Biochemist: The surface our 94-residue minibinder covers is a mostly helical, largely hydrophobic face of the flagellar assembly protein FliH.

The target sequence is: MLHRKVRPYVPLSFDENKKTPQESKINEEIIKKGYEEGFNKGYKEGFNEGVKKGYEEGFNKGQKEIKEKSDELSKTTEVFKNLIKELREFKHKQIESLLPQILKLAFQIAEKVVATKISLDKEATLSIVKEALKTIPLSEEKIIIKISPEDYDYISQKIDELEIDRASIQIEPSDEIKGGCSIETQSQHIVSTVEQRLKEIENALNSILSQ

The starting binder is: SGEEQRKVIEKAIEIVRKIAEGSDIEDEADEIVDELEKAKEEPSIEKVLLAIAAVATVLVLYPAVTVKDIAEELRELRRLIIEAFREEIRRRSQ

Predicted structure:
Amino acid sequence: MLHRKVRPYVPLSFDENKKTPQESKINEEIIKKGYEEGFNKGYKEGFNEGVKKGYEEGFNKGQKEIKEKSDELSKTTEVFKNLIKELREFKHKQIESLLPQILKLAFQIAEKVVATKISLDKEATLSIVKEALKTIPLSEEKIIIKISPEDYDYISQKIDELEIDRASIQIEPSDEIKGGCSIETQSQHIVSTVEQRLKEIENALNSILSQ
Amino acid sequence: SGEEQRKVIEKAIEIVRKIAEGSDIEDEADEIVDELEKAKEEPSIEKVLLAIAAVATVLVLYPAVTVKDIAEELRELRRLIIEAFREEIRRRSQ
Repeated sequence: MLHRKVRPYVPLSFDENKKTPQESKINEEIIKKGYEEGFNKGYKEGFNEGVKKGYEEGFNKGQKEIKEKSDELSKTTEVFKNLIKELREFKHKQIESLLPQILKLAFQIAEKVVATKISLDKEATLSIVKEALKTIPLSEEKIIIKISPEDYDYISQKIDELEIDRASIQIEPSDEIKGGCSIETQSQHIVSTVEQRLKEIENALNSILSQ
Repeated sequence: SGEEQRKVIEKAIEIVRKIAEGSDIEDEADEIVDELEKAKEEPSIEKVLLAIAAVATVLVLYPAVTVKDIAEELRELRRLIIEAFREEIRRRSQ
């Protein structure tokens, strides 16, 4: 297996309109190409924009500050030594206080990457639904899956691939969901929406500080 | 040079592989790992941000793995991020 590029999941029977095998293969190739291009473009653009903005702003400001500090340094060497020691201790504490902002920037990149994947490859939402269903006991009889209106048609058509009795699964569109899914059963409510997962990860990383 | 930044990227690779092991997403995770392996060869603060984003992306796409399942790995990732930024600030101060 070669890992040269992102390999989107593209179903052979994408729209199930009884196309010939050749037409189904062409549709798969078009979808795969669109996914690969969108994923790579979204990932690269989000990465390049976030990194460029943060780096340019920090570098330009740091260059000015370094020049200004250098001019001050030429005036007193001993004051500089004490200032460096104090700044090293202060910088460690400042970096810890900046961690939430660093994480928010990285999560904004992740949000764009995930949103691009979901918009270009409907199999992405199907995969999220499949993974969330793994956490539901087989004894649950009624499953309601809430997803975005954009994903509704595709997931409804592909419910057979979940290998679960279709009569026990209801798929509902929800305008409140931009991506991912929310699953309700008699005893559980599993939220696997993009926004909630990002908030959950952010809170966990920030809360590790209290331990 | 860039050793602390490299350590963040290495930890991110470990986390992505752990999340994706045995899942339906091993192919996608392998591609993310390939990009992180390239980033590891020329580390930078930009690539540290990319590595954090990659971990978040995989966690979002694969809800069967909870944050609690990888809490120790995330604690170490956080520590390494702080060290990578400390080193970058020291480097620019000189």

How do they meet?

Structural biologist: Mainly through binder helices 3 and 4 and the loop between them. All structures and binding outcomes here are computed, not measured.

Biochemist: Take E46A/L61A, in binder helix 3. Glu46 has no stable partner, while Leu61 rests against target Val114 and Lys117. Say whether this raises binding.

Structural biologist: It doesn't; predicted binding drops sharply, and no reliable complex emerges. Losing leucine's packing is a plausible cause, though neither substitution is tested alone.

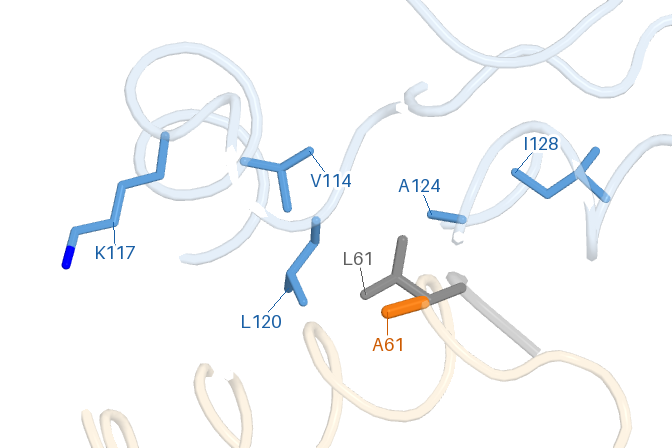
L61A near target Val114 and Lys117, with the old side chain gray, the new one orange and target residues blue. In every panel, a dashed line is a polar contact in that particular model; some don't hold up in repeat predictions, and the text doesn't count them.

Biochemist: Binder Val60 sits among target Val114, Val194, Arg197 and Leu198, and Arg78 in helix 4 meets target Leu99 and Leu209. Does V60W/R78L cost us anything?

Structural biologist: Yes, much of the predicted binding is lost, and the binder's placement becomes uncertain. Tryptophan may overfill valine's site, but removing arginine could also matter.

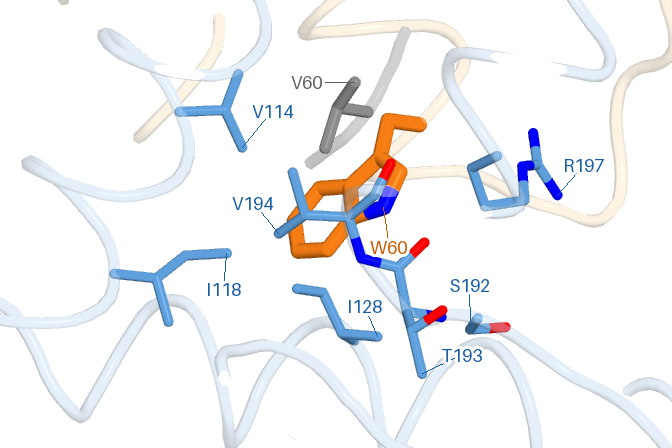
V60W among target Val114, Val194 and Arg197.

Biochemist: In helix 3, Leu50 has no regular contact and Ile52 touches target Ala106. What's the verdict on L50V/I52L?

Structural biologist: Unfavourable, with weaker predicted binding. The binder shifts, its Leu52 adds target Leu103, and its Arg86 forms a salt bridge with target Glu96. Those gains don't explain the decline.

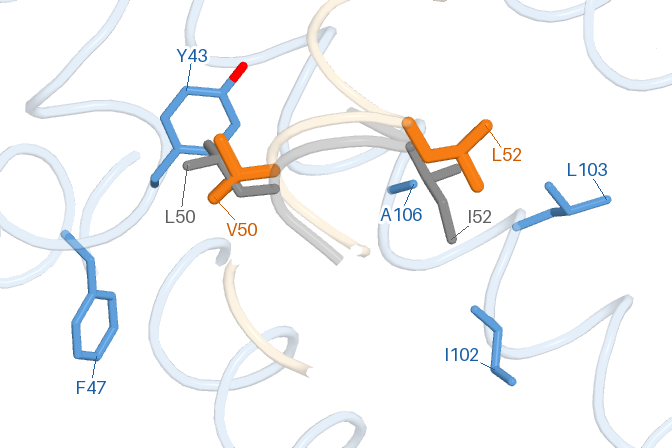
L50V/I52L with target Ile102, Leu103 and Ala106.

Biochemist: Binder loop residue Asp24 lies near the similarly charged target Glu131. Does D24E/L50D, which also replaces the noncontacting Leu50, outperform the working design?

Structural biologist: No, it's predicted to underperform. Glu24 gains a salt bridge to target Lys134 and a backbone hydrogen bond with Glu131, but the binder moves and loses packing on target Leu105 and Ile128. Aspartate, a poor helix former, may unsettle helix 3.

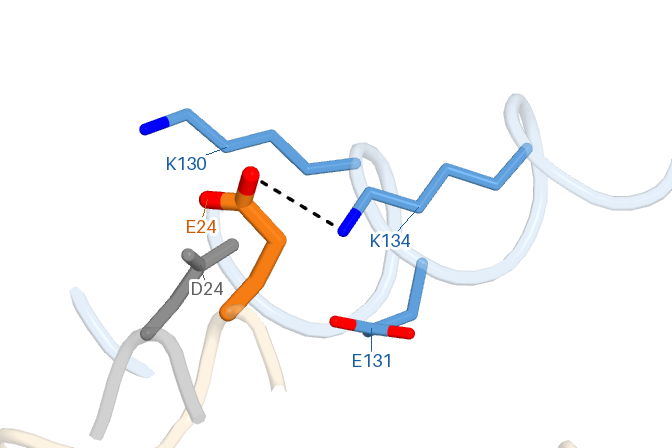
D24E beside target Lys130, Glu131 and Lys134.

Biochemist: Binder Ile52 touches target Ala106, and loop residue Val65 makes a backbone hydrogen bond with target Arg197. What happens to binding in I52L/V65W?

Structural biologist: It's expected to go down. In a shifted pose, Leu52 again reaches target Leu103, while Trp65 loses the bond and only grazes Arg197. Both mutants containing I52L fare worse, which casts suspicion on it without isolating it.

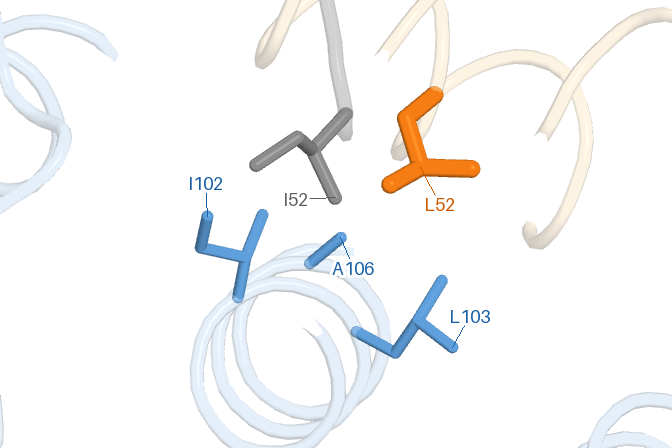
I52L near target Ile102, Leu103 and Ala106.

Biochemist: Tyr62, in that same binder loop, just brushes target Arg197. Say whether Y62V raises binding.

Structural biologist: It doesn't; modelled binding is flat. The binder repositions, with Val62 touching target Glu131 and making a backbone hydrogen bond to Arg197, for no clear benefit. The starting sequence remains our working design.

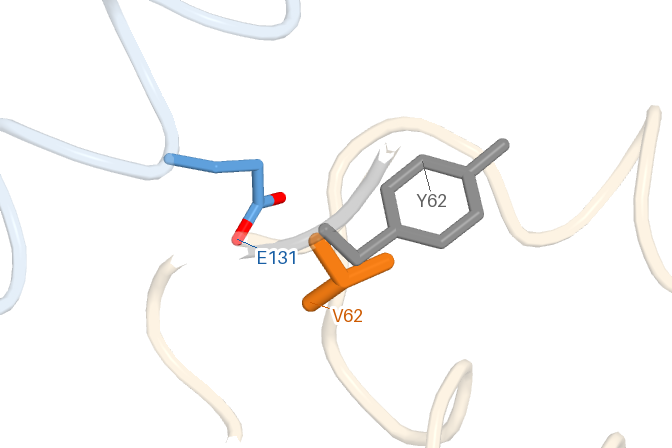
Y62V beside target Glu131, with the old binder overlaid on the new pose.

Biochemist: Binder Asp24 still faces target Glu131, and Phe85 in helix 4 leans on target Ile102. Does D24E/F85I cost us anything?

Structural biologist: No, it gains predicted binding and becomes the working design. As the pose adjusts, Ile85 meets target Leu99 and Ile102, Glu24 hydrogen-bonds to target Ser127, and binder Glu28 pairs with target Lys117. Isoleucine may fit that aliphatic patch better than a flat ring, but either substitution could be responsible.

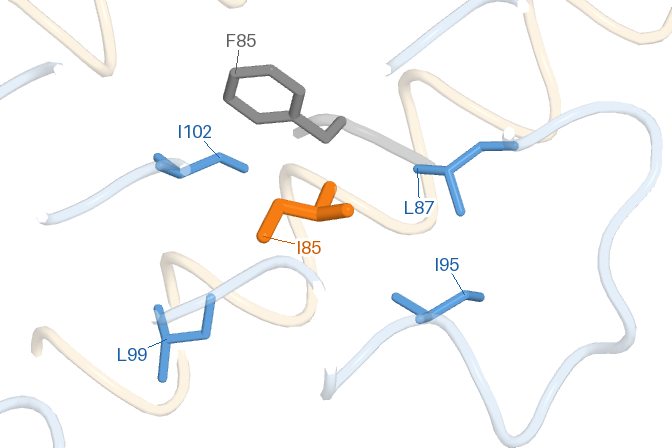
F85I among target Ile95, Leu99 and Ile102.

Biochemist: In helix 3, Ile45 lacks a consistent partner, while Leu49 now touches target Ile102, Leu105 and Ala106. What's the verdict on I45V/L49W?

Structural biologist: Very unfavourable, with much weaker predicted binding and no dependable pose. Tryptophan may be too bulky to lie against that target helix, though I45V could contribute.

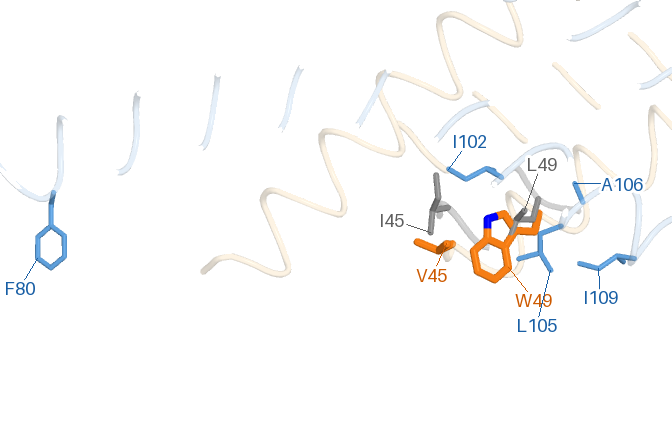
I45V/L49W with target Ile102, Leu105 and Ala106.

Biochemist: Binder Val60 occupies its site by target Val114 and Val194, and Ile89 in helix 4 meets target Ile95 and Leu98. Does V60L/I89R outperform the working design?

Structural biologist: No, it falls far short in the prediction, with no trustworthy arrangement. Even leucine may crowd position 60, or arginine's charge may suit the hydrophobic patch poorly.

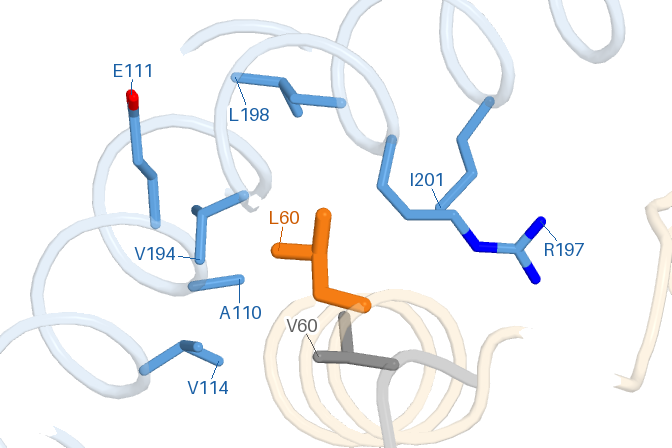
V60L among target Val114, Val194, Arg197 and Leu198.

Biochemist: Binder Leu61 now contacts target Lys117, and loop residue Pro63 lies against target Ile128 and Glu131. What happens to binding in L61Y/P63N?

Structural biologist: It's predicted to fall steeply, leaving the new contacts uncertain. Asparagine may sacrifice proline's rigidity and nonpolar packing, and tyrosine may fit badly at the helix end.

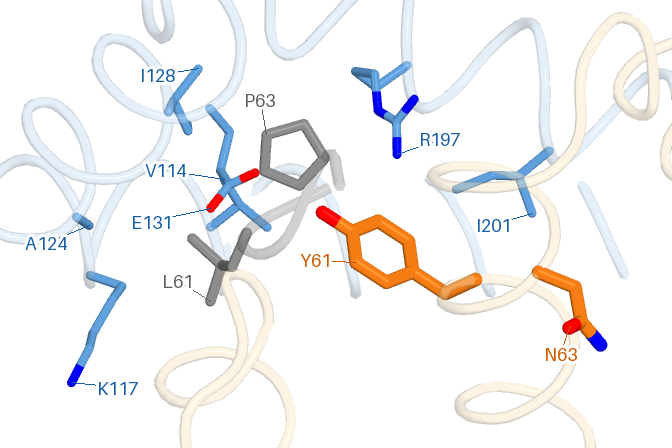
L61Y/P63N overlaid on the earlier design's pose, near target Lys117, Ile128 and Glu131.

Biochemist: Binder Ile85 rests on target Leu99 and Ile102. Say whether I85H raises binding.

Structural biologist: It doesn't; it lowers predicted binding. Histidine keeps both neighbours and adds target Ile95, but the binder shifts, and its Arg78 and Ile81 lose target Leu99. A polar ring probably suits this greasy surface less well.

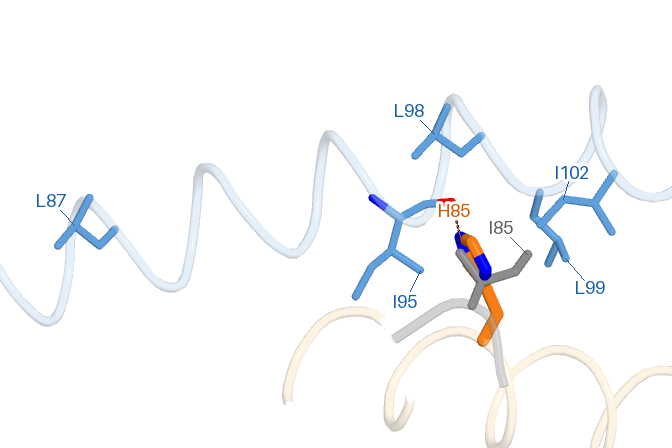
I85H among target Ile95, Leu99 and Ile102.

Biochemist: In helix 3, Leu49 touches target Ile102, Leu105 and Ala106. Leu59 meets target Ile201 and makes a backbone hydrogen bond with Arg197. Does L49I/L59Y cost us anything?

Structural biologist: No, it brings a large predicted gain and becomes the working design. Tyr59 keeps leucine's contacts, packs against target Arg197 and adds hydrogen bonds to Arg197 and Glu200. Ile49 retains target Leu105 and Ala106, and a shift brings binder Pro63 onto target Ala132 and Ser192. Tyrosine's ring and hydroxyl plausibly suit this partly charged site, though its effect isn't separated from that of L49I.

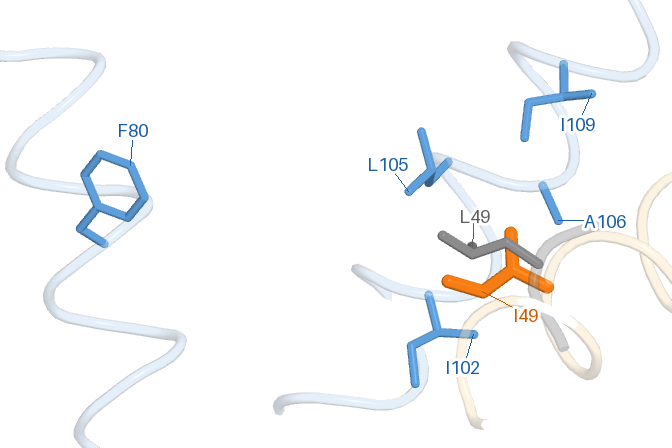
L49I near target Ile102, Leu105 and Ala106.

Biochemist: Thr57 in helix 3 contacts target Val114, while binder Ile89 now only skims target Ile95. What's the verdict on T57I/I89M?

Structural biologist: Neutral. Computed binding is about unchanged, so neither is kept. Ile57 adds target Ala110 and Val113, and Met89 stays marginal. Binder Glu24 and Glu28 lose their bonds to target Ser127 and Lys117, perhaps offsetting the extra packing.

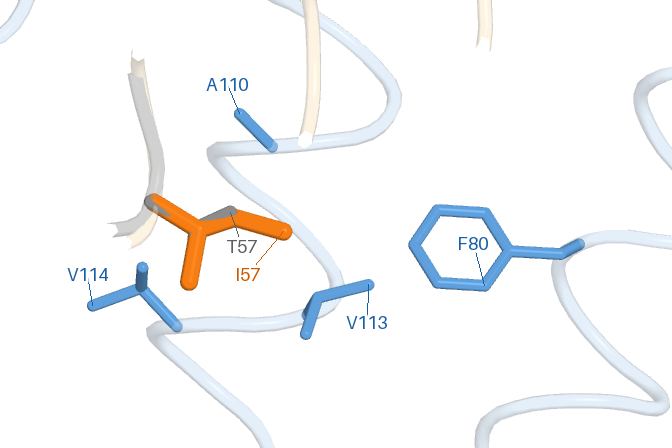
T57I by target Ala110, Val113 and Val114, with the old binder overlaid on the new pose.

Biochemist: Binder Tyr62 now touches and hydrogen-bonds to target Glu131, with a backbone bond to Arg197. Does Y62V outperform this working design?

Structural biologist: Yes, it's predicted to outperform, and it's carried forward. Valine keeps the packing and backbone bond. Binder Gly22 gains a backbone hydrogen bond with target Lys134, while Glu24 trades its bond to target Ser127 for packing there and on Lys130. The smaller side chain may let the neighbouring loops settle. Since Y62V is neutral in the starting binder, its value appears to depend on context.

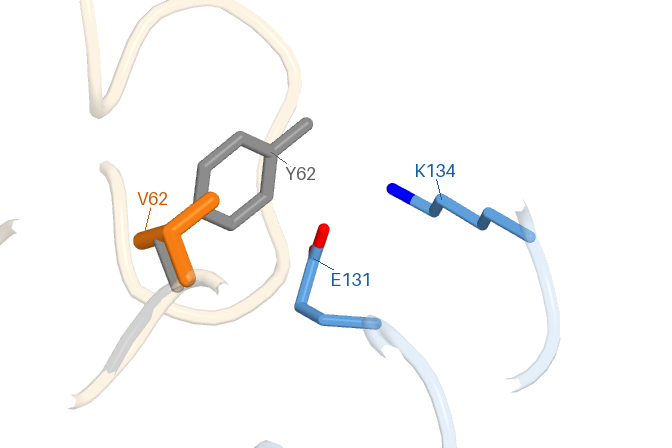
Y62V beside target Glu131 and Lys134.

Biochemist: Binder Ile85 now spans target Ile95, Leu98, Leu99 and Ile102. What happens to binding in I85V?

Structural biologist: It's expected to stay put, so isoleucine remains. Valine reaches only Ile95 and Leu98, but binder Tyr59 and Ile89 gain packing on target Glu200 and Gln94, respectively, which may compensate.

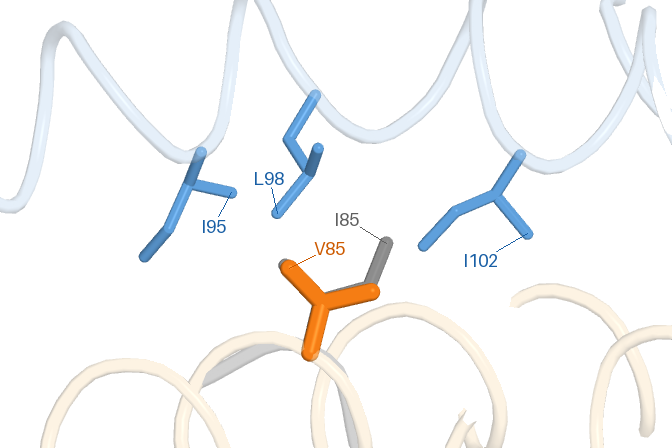
I85V by target Ile95, Leu98 and Ile102, with the old binder overlaid on the new pose.

Biochemist: In helix 4, Arg75 grazes target Leu209 and Gln211, and Leu77 scarcely reaches target Leu205. Say whether R75E/L77Y raises binding.

Structural biologist: It doesn't; predicted binding is level, and the working design stands. Glu75 has no lasting contact and Tyr77 settles against Leu205, while binder Leu74 and Ile81 lose target Ile201 and Leu99. Both substituted positions seem peripheral.

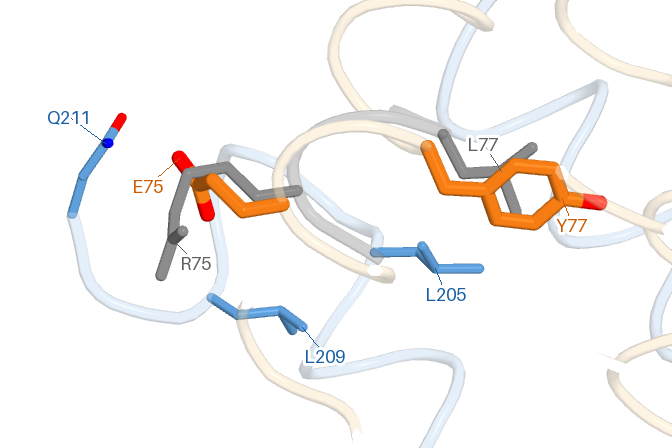
R75E/L77Y near target Leu205, Leu209 and Gln211.

Biochemist: Val67 in helix 4 touches target Glu200 and Ala204. Does V67L cost us anything?

Structural biologist: No cost; modelled binding holds, though valine is retained. Leucine adds target Ile201, but binder Tyr59 loses a hydrogen bond to target Arg197, possibly an even trade.

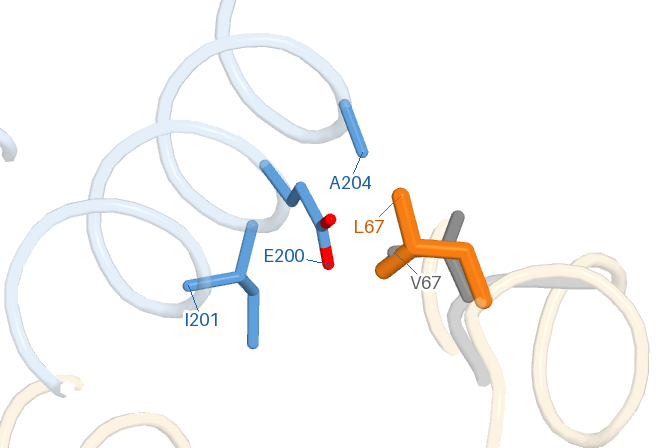
V67L beside target Glu200, Ile201 and Ala204.

Biochemist: Which design comes out best?

Structural biologist: The one carrying D24E/L49I/L59Y/Y62V/F85I, with a confidently modelled interface and far better predicted binding than the start.

Its sequence is: SGEEQRKVIEKAIEIVRKIAEGSEIEDEADEIVDELEKAKEEPSIEKVILAIAAVATVYVLVPAVTVKDIAEELRELRRLIIEAIREEIRRRSQ

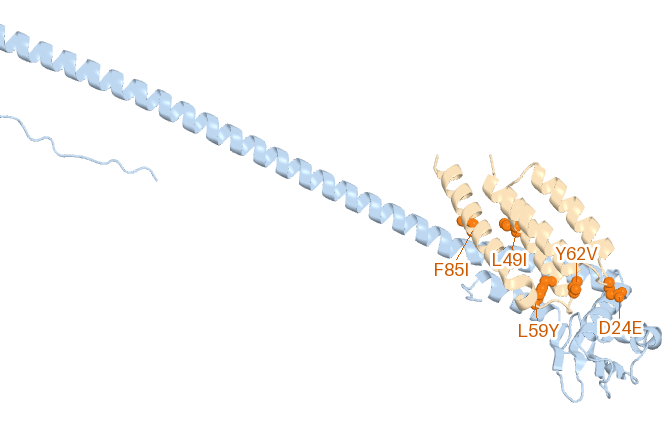
The final complex, with the target pale blue, the binder pale orange and side chains that differ from the start as orange spheres.

Biochemist: So what does FliH want from a binder?

Structural biologist: The predictions favour compact hydrophobic side chains along binder helix 3: Ile49, Ile52, Ala53 and Ala56 against the target helix around Ala106, and Val60 between target Val114 and Val194. They favour a design with tyrosine at 59, combining packing with hydrogen bonds to target Arg197 and Glu200. Alongside it, binder Leu61, Val62 and Pro63 cover target Ile128 and Glu131, with Glu24 reaching in from another loop. On helix 4, isoleucine or valine at 85 suits the patch around target Ile95 and Leu98, while binder Leu74 and Arg78 cover target Leu205.

The clearest thing to avoid is histidine at 85. On the less certain evidence of paired substitutions, the predictions also discourage enlarging Val60, replacing Leu50, Leu61 or Pro63, and placing tryptophan at 49 or 65, leucine at 52 or arginine at 89.